The starting design is a 93-residue minibinder against a bacterial phosphoheptose isomerase.

Target: MDYTKEIEIYFDRLKSTIDLIDKEALNTLMNVMDCARKRGSHIFVMGNGGSSATASHYVCDFNKGVSLNQEKKFRLICLNDNIPSLMAYANDLSFEDIFVGQLKNFLQKDDVILGISGSGNSKNVLKAIEYANEHGGITVGLTGYDGGKLRKMVHYSVHVPINDMQITEDLHMVLDHCMMKILCTHNSCC

Starting design: GKALERRTEELIKQAIAVMKRVSDPDMDKLRAQAEAVLAAGKFNLETTYEIIPIVADAIEVVLSNLELGRQFIAIEVELYKTAQRMEREERAQ

Modelled complex:
């Protein structure tokens, strides 16, 4: 089977979407994160499905990758990484509570909460962001599509403007690596 | 403003014109949806976001046709640029 035309369409959409990302919004996010590092605040990250892997990957890239040779280190925590906790909240309360339940143990004023949702309408992410907004957190949303409710609720947003879940997820990982690479050049790491 | 709403109207008309070049029942449904959006006569931010998924679905119908696929991608990109500009204007108010 010859898939070459379909591959070209996928890459054409991907390339076009990259050009639509608001670089000023990304620059702002990088500064919000770096200020949290300097302040000693936690950065909580979370998402569903593939975005749970993205959230976990962010932890590696910032806590180790950017921070390895820094006195003030990034303190990212992925709320997807403790599977027993996820299962306990989902089983005993609801799937909507799997992130907010954990924030109630850990969130302090001025911590950053970064929700990853392609649709922008993932109820468990929204519930966590709502809680953070009510308790002095600094909220961030990574979205696709029209950005959904998440884009409108957060203090800071990076929107991947595309109606395609795979390209949305691709670019959320591109954002991670873009930020890591640039911060590394300023922090003498990687 | 009115210039951005006119741009949305133009892009909907362009999408419909490209859709008419496709002989496919799924495209016929998408074209009918786009025509209904055009006929409603409102070309605000909500309308701009309403038409985007219709154009995105049209790309899926013509994945093996590079010329038509690229035309829909161009329209999709311009719709998102228009929406971004509308959003900036609404925040400035």
């Amino acid at each position: 089977m010859d898939y070459t035309k379909e591959i070209e369409i996928y890459f054409d959409r991907l390339k076009s979407t990259i050009d639509l990302i608001d670089k000023e919004a990304l620059n702002t996010l990088m500064n919000v994160m770096d200020c949290a590092r300097k302040r000693g605040s936690h950065i909580f990250v979370m998402g569903n499905g593939g975005s749970s892997a993205t959230a976990s990957h962010y932890v590696c890239d910032f806590n180790k990758g950017v921070s390895l040779n820094q006195e003030k280190k990034f303190r990212l925590i992925c709320l997807n990484d403790n599977i027993p906790s996820l299962m306990a909240y989902a089983n005993d309360l609801s799937f909507e509570d799997i992130f907010v339940g954990q924030l109630k143990n850990f969130l302090q004023k001025d911590d950053v909460i970064l929700g990853i949702s392609g649709s922008g309408n993932s109820k468990n992410v929204l519930k966590a962001i709502e809680y953070a907004n009510e308790h002095g957190g600094i909220t961030v949303g990574l979205t696709g599509y029209d950005g959904g409710k998440l884009r409108k609720m957060v203090h800071y947003s990076v929107h991947v403007p595309i109606n395609d879940m795979q390209i949305t997820e691709d670019l959320h990982m591109v954002l991670d690596h873009c930020m890591m690479k640039i911060l590394c050049t300023h922090n003498s790491c990687c | 403003g009115k210039a951005l709403e006119r741009r949305t109207e133009e892009l909907i008309k362009q999408a419909i014109a490209v859709m008419k070049r496709v002989s496919d029942p799924d495209m016929d449904k998408l074209r009918a949806q786009a025509e209904a959006v055009l006929a409603a006569g409102k070309f605000n931010l909500e309308t701009t976001y309403e038409i985007i998924p219709i154009v995105a679905d049209a790309i899926e119908v013509v994945l093996s046709n590079l010329e038509l696929g690229r035309q829909f991608i161009a329209i999709e990109v311009e719709l998102y640029k228009t929406a971004q500009r509308m959003e900036r204007e609404e925040r400035a108010q």

The binder sits on the target through helices 3 and 4. Its L66 and I73 rest against target I9, and its Y80 lies on target loop residues P161 and I162. Salt bridges join binder E60 and E76 to target R13, binder R70 to target E8 and D12, and binder E87 to target R151.

All structures and binding changes described here are computational predictions, not observations. Each mutant is made from, and compared with, the best design so far, called the reference.

## E60Q

Binder E60, in helix 3, pairs with target R13 but also lies near the like-charged target D164. The change to glutamine is predicted to be neutral, and the starting design remains the reference. Q60 only grazes R13, so the lost attraction may be offset by reduced repulsion.

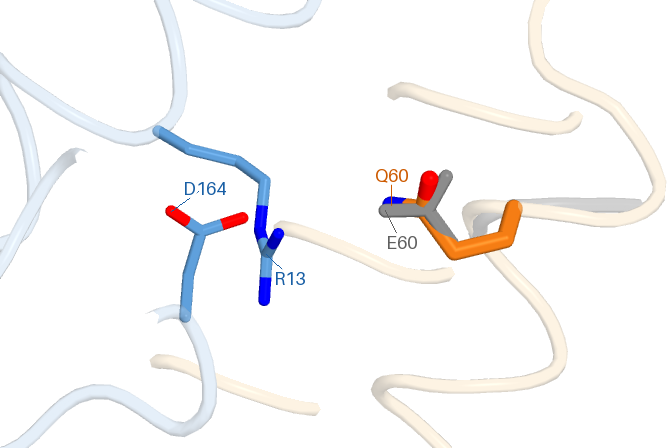
E60Q beside target R13 and D164, with the old side chain in gray, the new one in orange and target residues in blue. Throughout, dashed lines are the polar contacts of just the one model drawn; the text counts only contacts that most of the models share.

## A56M

Methionine replaces binder A56, which sits in helix 3 against target N163. Predicted affinity falls sharply, and alanine stays. The mutant cannot be placed reliably on the target, possibly because the longer side chain has no room beside the target loop.

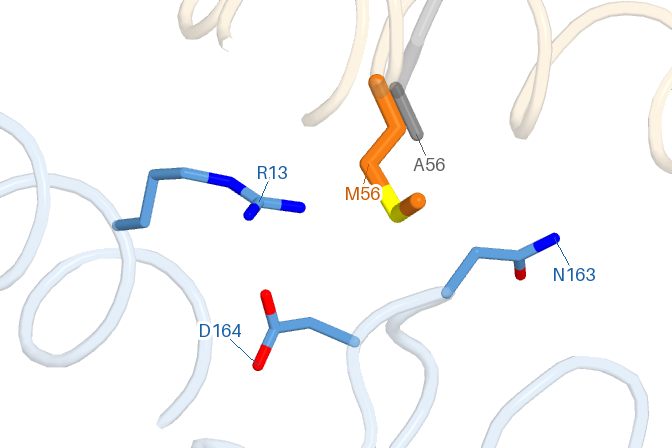
A56M with target R13, N163 and D164.

## E76V

Binder E76, in helix 4, forms a salt bridge with target R13. With valine here, the mutant ranks far lower and is set aside. Its binding geometry is uncertain, but removing a negative charge next to the arginine is a plausible cause.

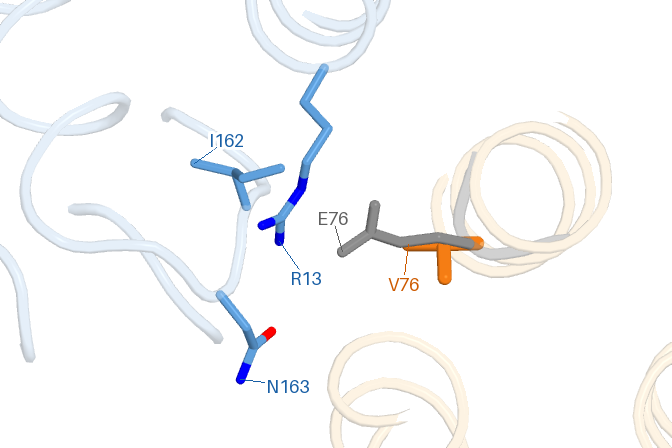
E76V with target R13, I162 and N163.

## V77I

Binder V77, in helix 4, contacts target L20. Isoleucine leaves predicted affinity about the same and is not adopted. I77 reaches target S16 as well as L20, but the extra packing apparently adds little.

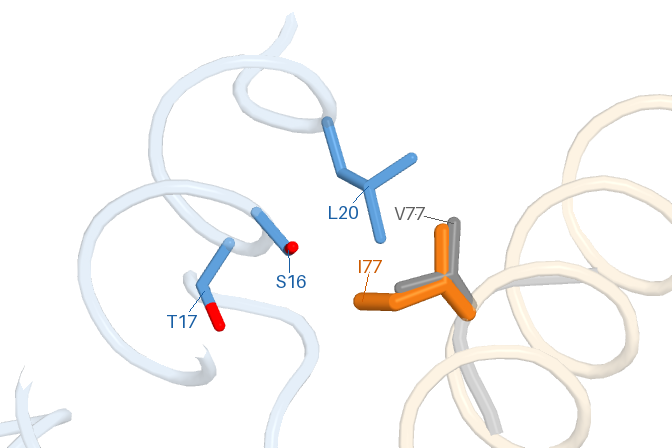
V77I near target S16, T17 and L20.

## L63A and V77E

This mutant shortens binder loop residue L63, which rests on target I9, and puts a charge at binder V77, beside target L20. Predicted affinity rises sharply, making it the new reference. A63 only brushes target K5, E6 and I9. E77 keeps the L20 contact and hydrogen-bonds to target S16, although it approaches the like-charged target D19. This comparison alone cannot assign the gain to either change.

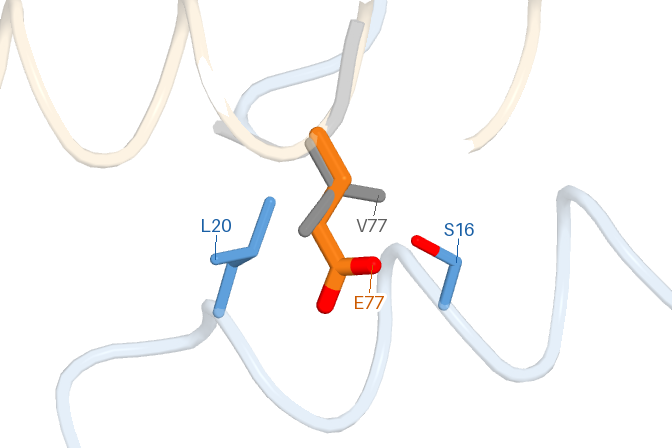
V77E with target S16 and L20.

## P53D and Q84D

Aspartates replace binder P53 (helix 3), in marginal contact with target N163, and binder Q84 (helix 4), hydrogen-bonded to the backbone of target L20. The pair is predicted to be deleterious and is dropped. D53 gains a hydrogen bond to N163, but D84 loses the one to L20, and binder Y80 loses its bond to the backbone of target Y145. These losses may outweigh the gain, though neither change is tested alone.

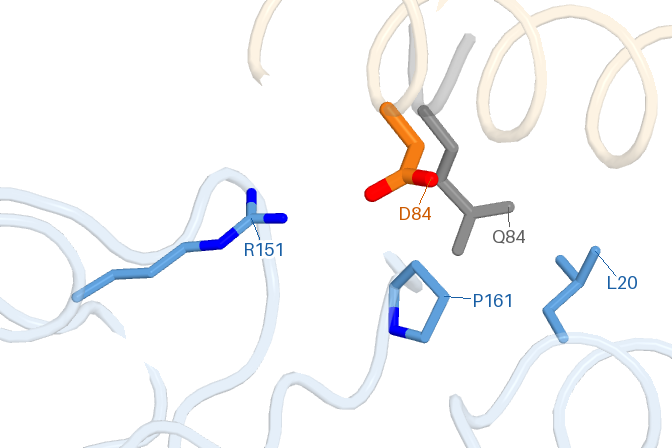
Q84D with target L20, R151 and P161.

## L66E and R91K

In binder helix 4, L66 covers target K5, E8 and I9, while R91 lies near the like-charged target R151. The double mutant is expected to be a weaker binder, so the reference holds. E66 packs only against K5, and K91 makes no lasting contact. Lost nonpolar packing is a likely cause, although R91K may contribute.

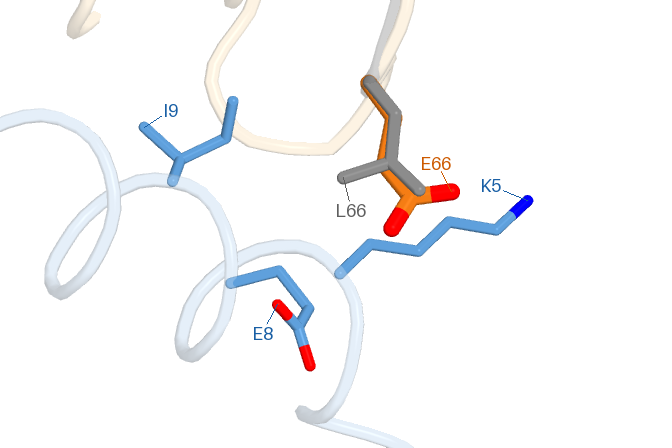
L66E beside target K5, E8 and I9.

## R70I

Binder R70, in helix 4, forms salt bridges with target E8 and D12. The isoleucine mutant ranks lower, and arginine is kept. I70 scarcely reaches D12, suggesting that this acidic patch needs a long, positively charged partner.

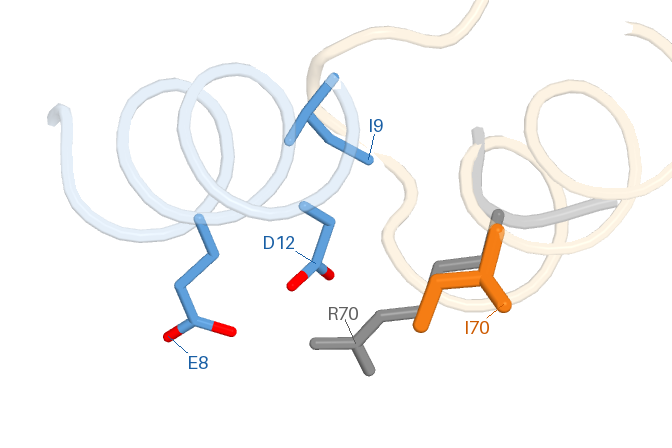
R70I with target E8, I9 and D12.

## E60I and E87S

These changes remove the salt bridges from binder E60 to target R13 and from binder E87, in helix 4, to target R151. The mutant is a poorer predicted binder and is discarded. Neither new side chain engages the target consistently. The neutral E60Q result points toward E87S as the cause, but isoleucine is nonpolar and may carry its own cost.

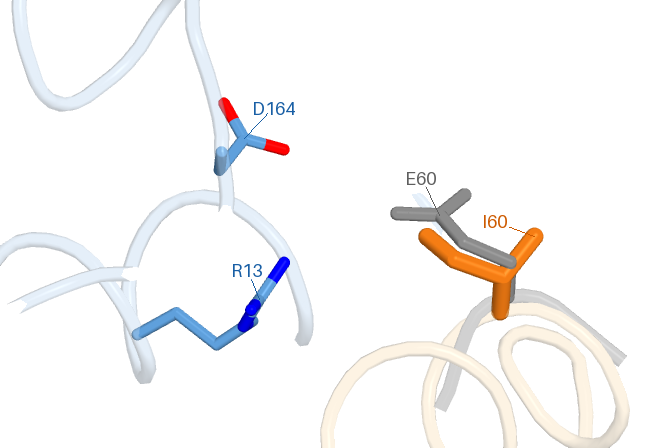
E60I with target R13 and D164.

## T47V

Binder T47, in helix 3, has no persistent contact with the target. Valine is predicted to be neutral, leaving the reference unchanged. V47 also stays clear of the target, which probably explains the tolerance.

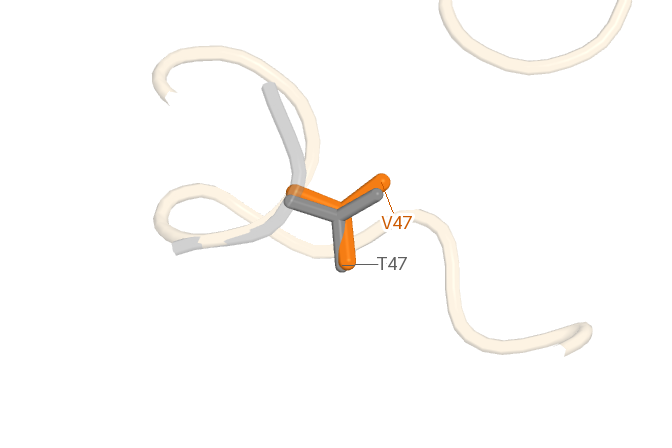
T47V, with no target residue close enough to draw.

## E77V

This change restores valine in place of binder E77, which hydrogen-bonds to target S16 and sits by target D19 and L20. Predicted affinity rises, and the mutant becomes the reference. V77 retains only the L20 contact, so the glutamate's hydrogen bond probably does not repay the cost of a charge near D19.

The reference now differs from the start only by L63A, which therefore accounts for the earlier large gain. The contacts do not explain why the smaller residue helps.

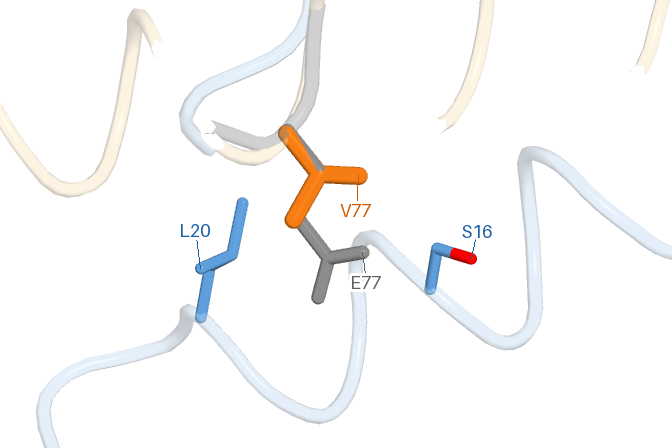
E77V beside target S16 and L20.

## G69I

Binder G69, in helix 4, lightly touches target I9. Introducing isoleucine is predicted to be deleterious, so glycine stays. Binder I69 and R70 now pack against I9, and binder E76 and Y80 hydrogen-bond to target N163, but binder I59 and E60 lose target R13. The added bulk may shift the binder and draw helix 3 away.

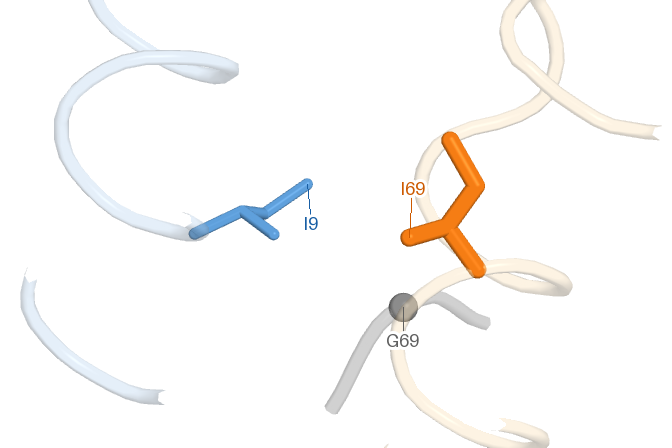
G69I next to target I9.

## E76D

Aspartate shortens binder E76, a salt-bridge partner of target R13, while preserving its charge. The mutant ranks about level with the reference and is not carried forward. D76 holds no stable contact. Taken with E76V, this suggests that negative charge near R13 matters more than a direct salt bridge.

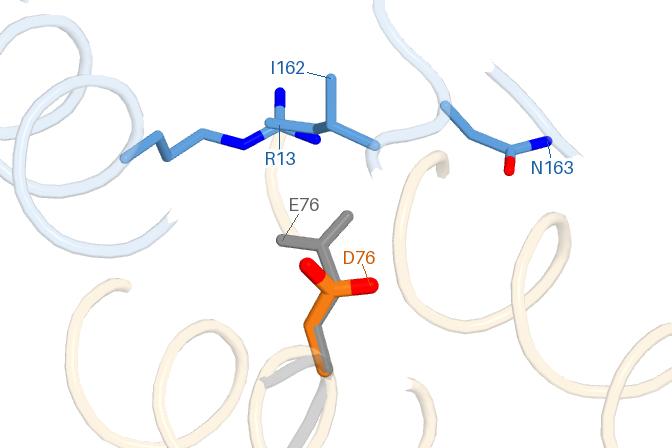
E76D with target R13, I162 and N163.

## K81Y

Binder K81, in helix 4, lies against target L20. Predicted affinity falls with tyrosine, and lysine is retained. Y81 still contacts L20, and binder Y80 gains a hydrogen bond to target N163, so the contacts leave the decline unexplained.

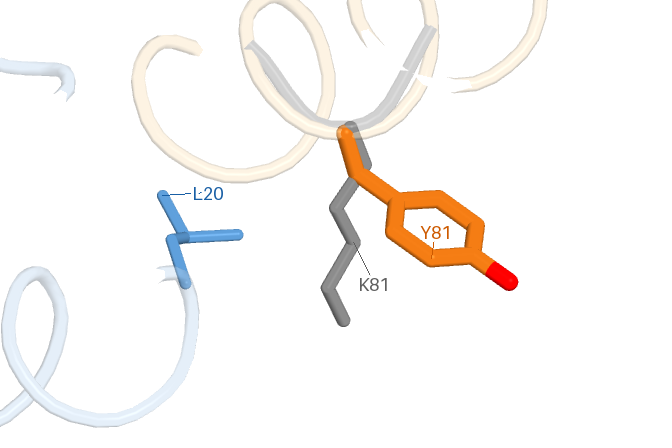
K81Y beside target L20.

## Y80W

Binder Y80, in helix 4, rests on target P161 and I162 and can hydrogen-bond to the backbone of target Y145 and N163. The tryptophan mutant is expected to be a stronger binder and becomes the reference. W80 keeps that packing, extends it to target L20, Y145 and H159, and hydrogen-bonds to the P161 backbone instead. The larger ring seems to fill this site more fully, even though binder V77 loses contact with L20.

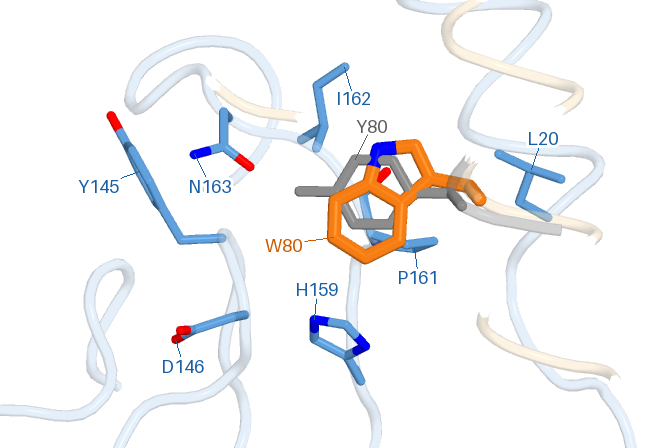
Y80W among target L20, Y145, H159, P161 and I162.

## E76Y

Tyrosine replaces binder E76, which still pairs with target R13. The mutant is a far poorer predicted binder, and glutamate is kept. Y76 hydrogen-bonds to target N163 and packs against target I162, which binder W80 no longer contacts. As with valine, the missing charge is the likely problem, perhaps compounded by competition with W80.

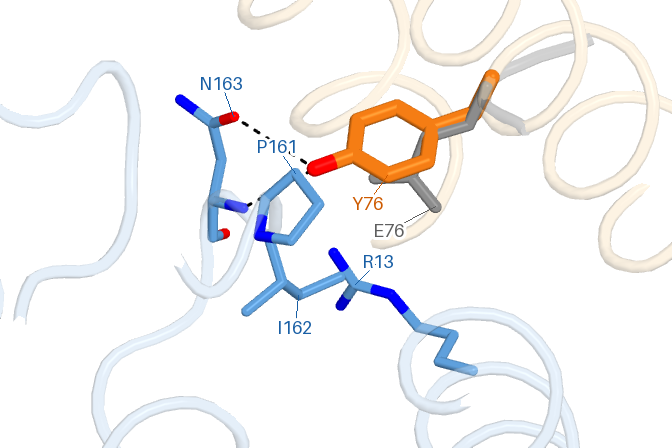
E76Y with target R13, P161, I162 and N163.

## Final design and target preferences

The best design carries L63A and Y80W. It ranks far higher than the start, and its interface is predicted with confidence.

Final design: GKALERRTEELIKQAIAVMKRVSDPDMDKLRAQAEAVLAAGKFNLETTYEIIPIVADAIEVVASNLELGRQFIAIEVELWKTAQRMEREERAQ

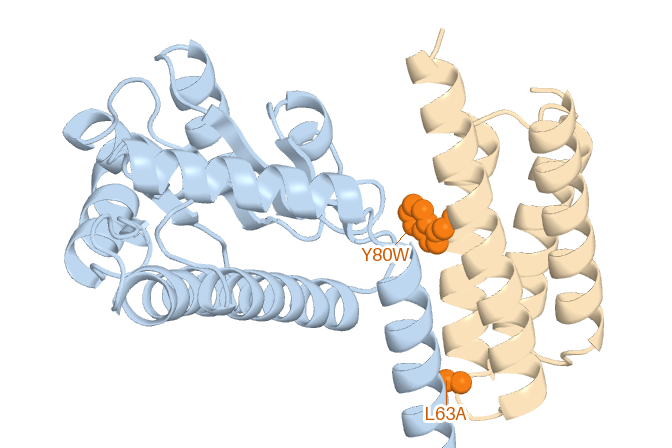
The final complex, with the target in pale blue, the binder in pale orange and the side chains that differ from the start as orange spheres.

The predictions favor tryptophan at binder position 80, spanning target L20, Y145, H159, P161 and I162, and alanine over leucine at binder position 63. They also favor complementary charges: arginine at position 70 for target E8 and D12, an acidic residue at 76 near target R13, and possibly glutamate at 87 for target R151. Nonpolar side chains appear to suit binder positions 66 and 77. Binder Y49, I59 and I73 also form part of the interface but are untested.

The predictions argue against bulky replacements at binder positions 56 and 69, valine or tyrosine at 76, glutamate at 77 and tyrosine at 81. Acidic residues at 66 and 84 are also suspect, although that evidence comes only from double mutants.